# Designing a minibinder for an ArsR/SmtB transcription factor

The target is an ArsR/SmtB family transcription factor from Brevibacterium oceani.

Target sequence: MPNADADERDDAVFKALANPTRRRILDLVRTGPLSTGEVCEAFPDLDRTTVLQHIRVLEGAELLTGRKEGRTRQLALAPLPIKRIHDRWIDDYTRAAVGLLARLDDET

Starting binder sequence: SKSRKERKVERLEKVNRDFSDVLEAIADEEKNGGTPWDPRYNRLAGEALDLLIEFMELVAELFEE

Backbone model:
């Protein structure tokens, strides 16, 4: 059970990051919190509904956190799922990648 | 001189060390009551994101061959 839930959360993060629009949204908020309206304004070529769906995906992945401030909802970059991925995956992926590179270079 | 493979390995190892360092700094901010709404926490979160994206790109390059 714990591994299955953690796998689902990690999958959500990787899927959220696999989209260039969502990565651009995260780039916008890394310089400071922005309202949902401000994020939508940065993508004038996209329907507002499309941008809001991207925001919901990022919030579902916990990469964005929201806070209501008056009439607006402010969004900030949240590092918790990044920490989870590091704690579970990065050492394993690094070892696998290093091992793969070593096998590819065995010919030299 | 260093081979192309050795440079890739060093890059991955550096990313992993930098990643660990940034996450420790975030943990220290959290012990002092830091949240995503604090400027230093926000900068560290951005650094962690950069490192995750760099890691994903390096992994994708390695597994597309």
């Amino acid at each position: 059970m714990p591994n299955a839930d953690a796998d689902e959360r990690d999958d959500a993060v990787f899927k959220a990051l696999a989209n260039p629009t969502r990565r651009r949204i995260l780039d916008l908020v890394r310089t400071g919190p922005l309202s949902t309206g401000e994020v939508c304004e940065a993508f004038p070529d996209l329907d507002r509904t499309t941008v809001l769906q991207h925001i919901r995906v990022l919030e579902g992945a916990e990469l964005l956190t929201g806070r209501k401030e008056g009439r607006t909802r402010q969004l900030a970059l949240a590092p918790l799922p990044i920490k989870r991925i590091h704690d579970r995956w990065i050492d394993d992926y690094t070892r696998a990648a290093v091992g793969l590179l070593a096998r590819l270079d065995d010919e030299t | 001189s260093k081979s192309r493979k050795e440079r890739k390995v060093e890059r991955l190892e550096k990313v992993n060390r930098d990643f660990s360092d940034v996450l420790e700094a975030i943990a220290d901010e959290e012990k002092n009551g830091g949240t995503p709404w604090d400027p230093r926490y926000n900068r560290l979160a951005g650094e962690a994101l950069d490192l995750l994206i760099e890691f994903m790109e390096l992994v994708a390059e390695l597994f597309e061959e």

All structures and substitution effects described here come from computer predictions, and none has been measured.

## The binder's helices and connecting loop

Binder K5, in helix 1, rests on target L101, while Y41 and A45, in helix 2, lie against target P79, with A45 also meeting L77. Will K5Q/Y41N/A45F let the binder engage the target more strongly? No, the prediction is less strongly, so the starting sequence remains the working design. F45 keeps alanine's partners, but Q5 and N41 have no lasting contact. Losing that packing may be the cost, though the substitutions cannot be separated.

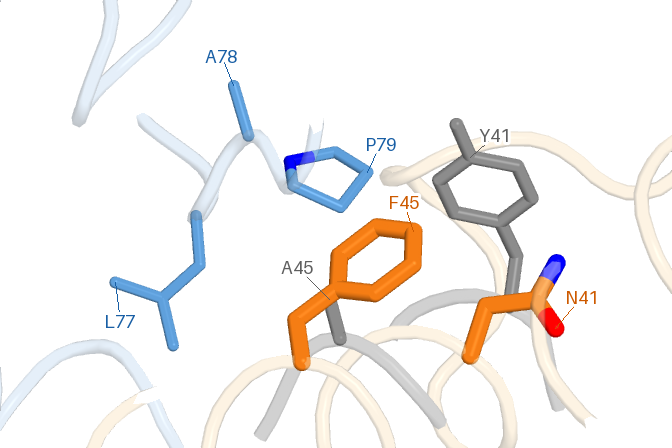
Binder A45F and Y41N near target L77, A78 and P79, with old side chains gray, new ones orange and target residues blue. Only one of the repeated predictions is pictured each time, with dashes for its possible hydrogen bonds; the description keeps to bonds found in a majority of the models.

Binder N16 hydrogen-bonds to target D91, the loop residue P36 sits on target T65, and I53 grazes target R23. If we make N16Q/P36A/I53V, do we lose affinity? No, predicted affinity is about the same, and the working design stays. Q16 preserves the bond and reaches target I90, A36 makes only faint contacts, and V53 loses touch. Small gains and losses may cancel.

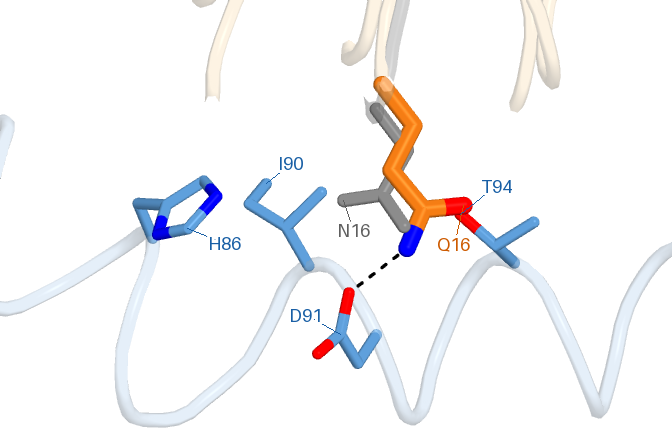
Binder N16Q near target H86, I90, D91 and T94.

In helix 2, binder E47 only brushes target R30. Would you expect E47R to loosen the binder's hold? No, the modelled hold is essentially unchanged, and E47 stays. R47 finds no steady partner, while binder N16 adds a hydrogen bond to target H86. Position 47 is probably too peripheral for its charge to matter much.

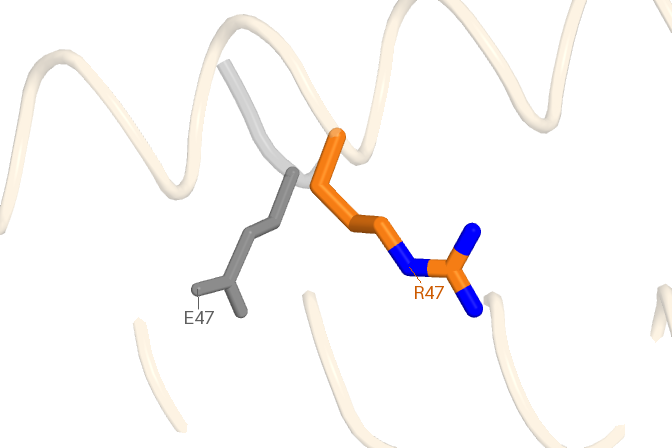
Binder E47R, with no target residue close enough to draw.

## The surface around target H86 and I90

Binder S3 has no steady target contact, F19 lies against target I82, H86 and I90, and L52 meets target L17, I82 and I85. With S3I/F19H/L52Q, would the binder hold on more firmly? No, less firmly in the prediction, so the design is set aside. I3 remains unengaged, H19 packs and hydrogen-bonds with target H86, and Q52 merely skims the nonpolar patch. A polar amide plausibly suits that patch poorly. New contacts from binder K2 to target D105 and binder F63 to target A96 do not compensate.

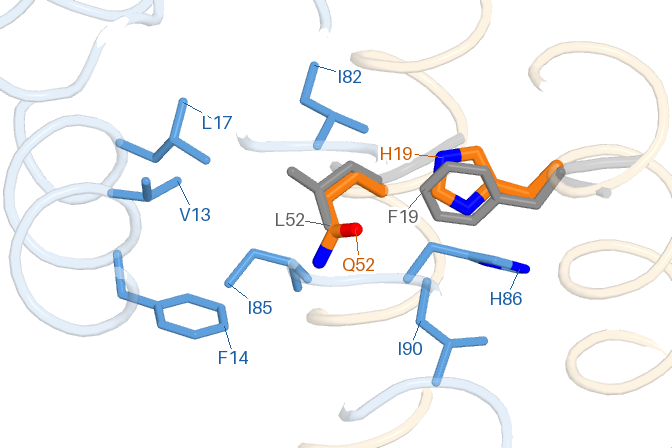
Binder L52Q and F19H near target F14, L17, I82, I85, H86 and I90.

Binder L12 lightly touches target T94 and A97, while F55 lies on target I90 and Y93, adjoining F19's patch. Does L12K/F19V/F55L favour binding or disfavour it? The prediction disfavours it, and these substitutions are dropped. K12 grazes target A97, V19 retains only H86, and L55 only I90. Shrinking both rings at once may leave this surface poorly covered, even though binder N16 gains its bond to target H86.

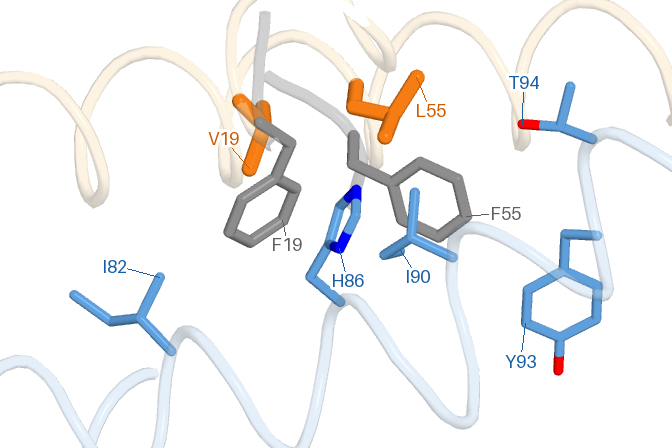
Binder F19V and F55L near target I82, H86, I90, Y93 and T94.

Near the end of helix 2, binder F63 rests against target L100. Does F63Y leave binding intact? Yes, predicted binding is essentially untouched, and the working design keeps F63. The tyrosine settles on target Y93 instead, and the bond from binder N16 to target H86 appears again. One ring contact seems to replace another.

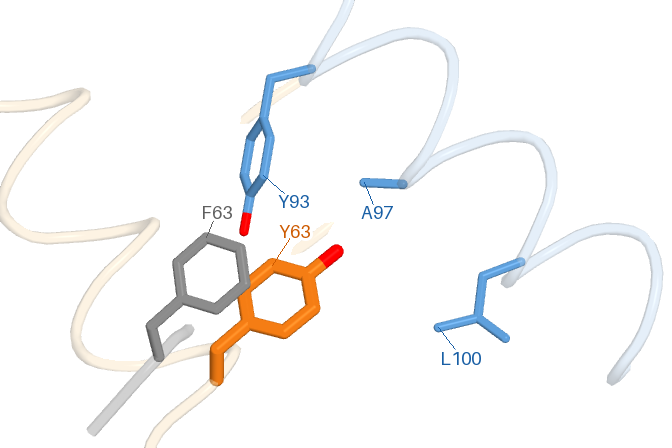
Binder F63Y near target Y93, A97 and L100.

Back in helix 1, binder F19 covers target I82, H86 and I90. Will F19H alone let the binder engage more strongly? No, about as strongly in the model, so it is not adopted. Histidine's ring covers the same residues, and binder N16 again bonds to target H86. This suggests that the S3I/F19H/L52Q setback owes more to L52Q, or to the combination, than to histidine itself.

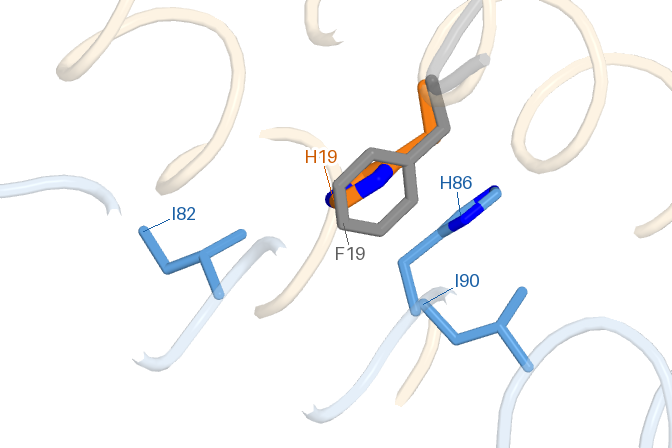
Binder F19H near target I82, H86 and I90.

## Helix 2 and its neighbours, from target R30 to T94

Early in helix 2, binder Y41 leans on target P79 and N42 on target R30. If we make Y41R/N42D, do we lose affinity? Yes, predicted affinity falls sharply, and the pair is discarded. The model cannot place the binder reliably, so there are no new contacts to interpret. An aspartate near an arginine looks attractive, but either substitution could be responsible for the loss.

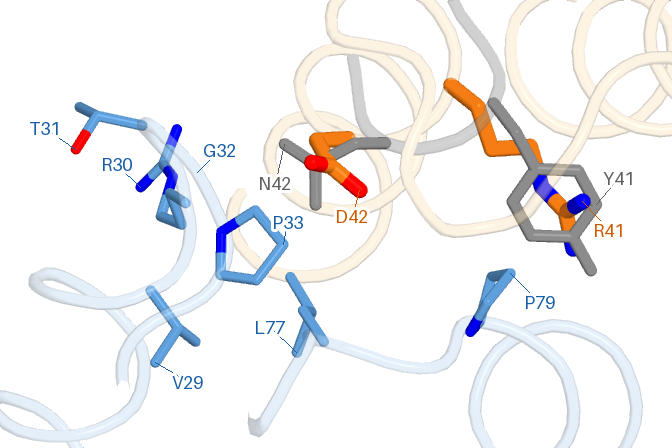
Binder N42D and Y41R near target R30, P33, L77 and P79.

Binder D28 has no steady partner, F55 contacts target I90 and Y93, and M56 contacts target F14. Would you expect D28E/F55W/M56F to loosen the hold? No, the computed hold is much the same, and the working design stands. E28 stays free, the new rings keep the old partners, and W55 adds a hydrogen bond to target T94. There appears to be room for larger rings, without an evident reward.

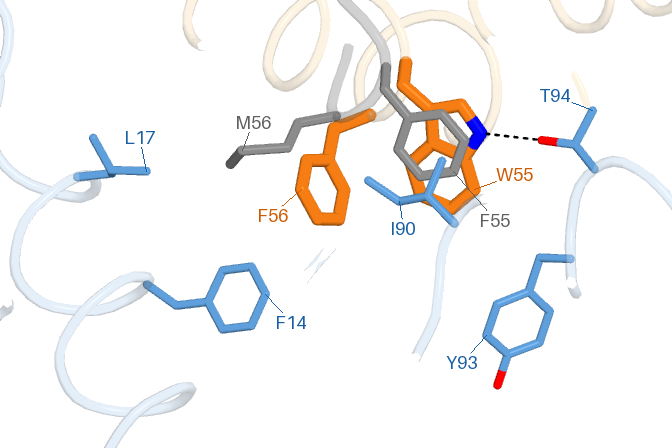
Binder F55W and M56F near target F14, L17, I90, Y93 and T94.

Binder F19 still spans target I82, H86 and I90, and N42 still meets target R30. With F19L/N42Q, would the binder hold on more firmly? Yes, it is predicted to, and this becomes the working design. L19 keeps target I82 and H86, while the longer Q42 reaches target P33. Target H86 now hydrogen-bonds to binder N16 instead of S20. The N16 bond also appears in designs that do not improve, so the contacts offer no clear explanation, and neither substitution can claim the gain alone.

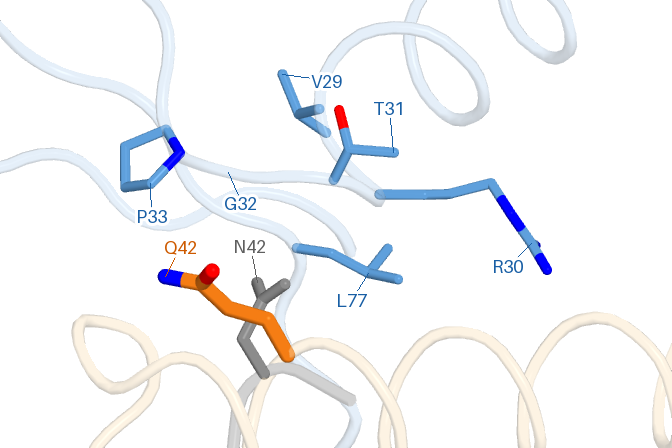
Binder N42Q near target R30, G32, P33 and L77.

In this working design, I53 in helix 2 makes no steady target contact. Does I53F favour binding or disfavour it? It favours predicted binding and is carried forward. F53 lies against target R23, probably because a broad ring reaches a surface that isoleucine and valine largely miss. Helix 1 also adjusts: binder E24 forms a salt bridge with target K83, and binder L23 and A27 gain packing on target I82 and K83, respectively. Binder E6, L19 and G46 lose contacts with target L101, I82 and R30, respectively.

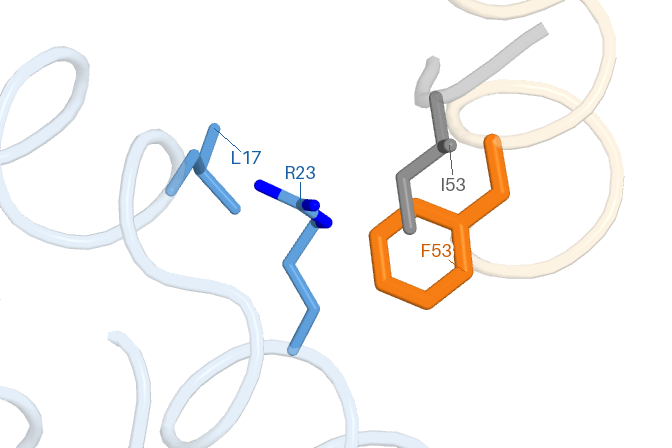
Binder I53F near target L17 and R23.

## Contacts along target P79 to L101

Binder E13, in helix 1, rests on target V98, and Y41 on target P79. Does E13R/Y41R leave binding intact? No, it impairs modelled binding, so both are left out. R13 still meets target V98, but R41 only brushes P79 and L80. Every design replacing Y41 has fared worse, which suggests that its ring suits the proline, although it is never changed alone.

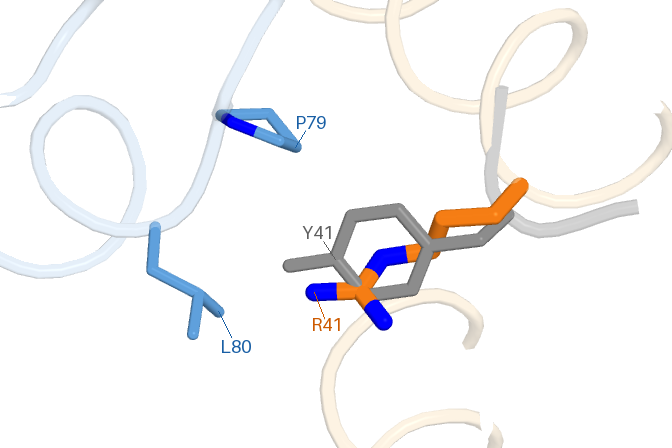
Binder Y41R near target P79 and L80.

Binder L23 fits against target I82, K83 and H86, G46 lightly touches target R30 and L77, and L52 meets target L17 and I82. Will L23I/G46W/L52M let the binder engage more strongly? No, far less strongly by prediction, and the working design stays. I23 loses target I82, W46 presses on D27, R30 and L77, and M52 adds I85. Helix 2 gains further packing, but binder E24 and A27 lose target K83, and binder E30 loses target L80. A bulky tryptophan in place of glycine may pry helix 1 away, though the other substitutions could contribute.

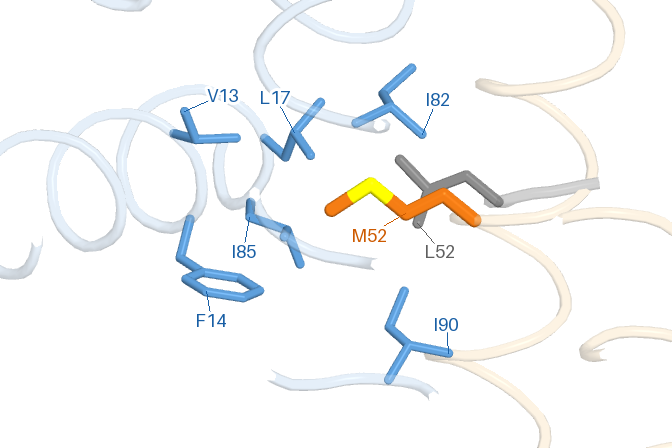
Binder L52M near target F14, L17, I82, I85 and I90.

Early in helix 1, binder V9 nestles against target V98 and L101. If we make V9I, do we lose affinity? No, computed affinity is kept, but with no clear gain V9 stays. Isoleucine meets the same residues, so either branched nonpolar side chain seems sufficient.

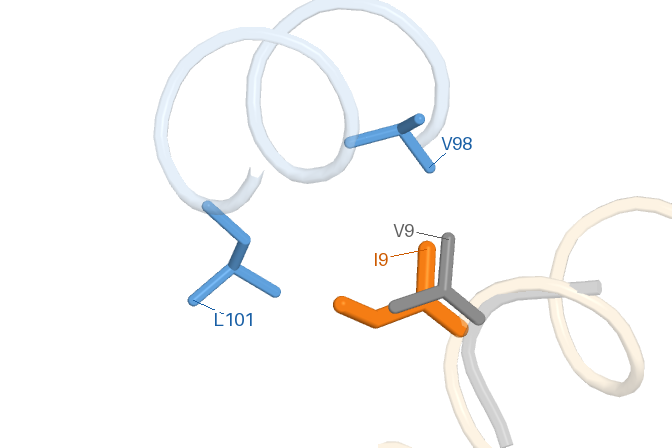
Binder V9I near target V98 and L101.

## The binder's loop and the face of helix 2

Binder W37 reaches from the loop to target P33 and the strand residues T65, G66, R67, Q74, L75 and A76, while F53 lies on target R23. Would you expect W37Q/F53Y to loosen the hold? Yes, the predicted hold loosens greatly, and the design is dropped. Q37 retains only target R67, whereas Y53 keeps R23 and adds L17. Helix 2 gains some contacts, but helix 1 again loses those from binder E24, A27 and E30. The likeliest cause is that glutamine cannot replace tryptophan's broad surface, though W37Q is not tested alone.

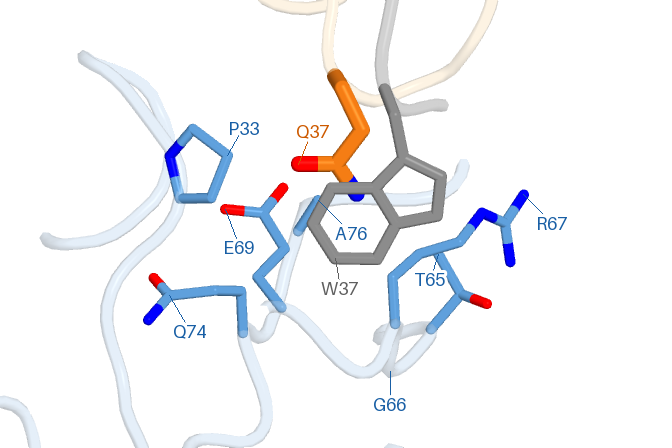
Binder W37Q near target P33, T65, G66, R67, Q74 and A76.

Binder D50 forms a salt bridge with target R30 but sits near the like-charged target D27. F55 now rests on target I90 and T94, and V59 has no steady contact. With D50K/F55Y/V59A, would the binder hold on more firmly? Yes, more firmly in the model, and this becomes the working design. K50 only grazes target R30, and A59 stays clear. Y55 still packs against target I90 and hydrogen-bonds to T94 and to the backbone of I90 and T94. These bonds and relief from target D27's repulsion may outweigh the lost salt bridge, but their shares are unknown.

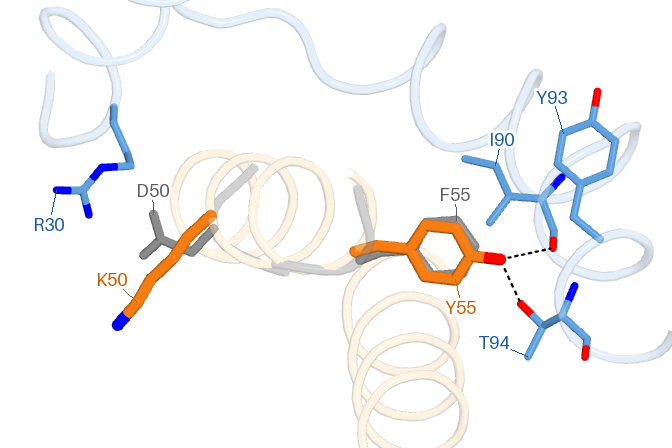
Binder F55Y and D50K near target R30, I90, Y93 and T94.

## What the target wants from a binder

The best design carries F19L/N42Q/D50K/I53F/F55Y/V59A. It has a confidently modelled interface and far better predicted binding than the start.

Final binder sequence: SKSRKERKVERLEKVNRDLSDVLEAIADEEKNGGTPWDPRYQRLAGEALKLLFEYMELAAELFEE

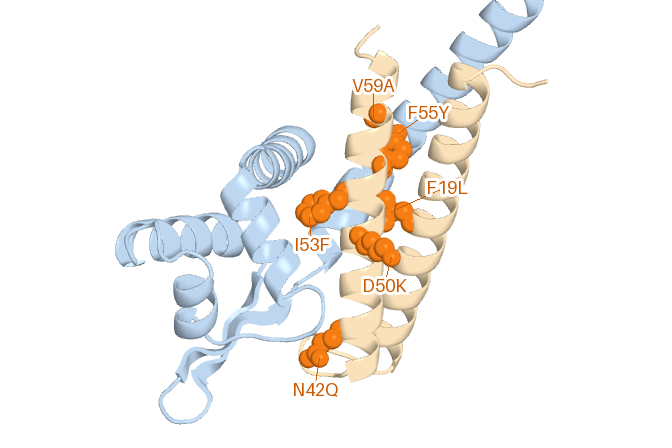
The final complex, with the target pale blue, the binder pale orange and side chains that differ from the start as orange spheres.

The predictions favour broad rings on the binder: W37 across the target's strands, Y41 on target P79, F53 on target R23 and L26, and Y55 packing and hydrogen-bonding around target I90 and T94. Of these, only F53's benefit is isolated.

They also favour nonpolar packing from binder L23 and L52 around target I82, L49 on target L26 and L77, and valine or isoleucine at binder position 9 against target V98 and L101. Binder position 19 accepts phenylalanine, histidine or leucine beside target H86. The best design has polar links from binder N16 to target H86 and D91 and from binder E24 to target K83, and does without a salt bridge to target R30.

On the evidence of combined substitutions, the predictions argue against replacing binder W37, Y41 or L52 with non-aromatic polar residues, shrinking F19 and F55 together, or crowding position 46. Extra contacts on helix 2 are not predicted to help in designs where helix 1 loses its grip around target L80 and K83.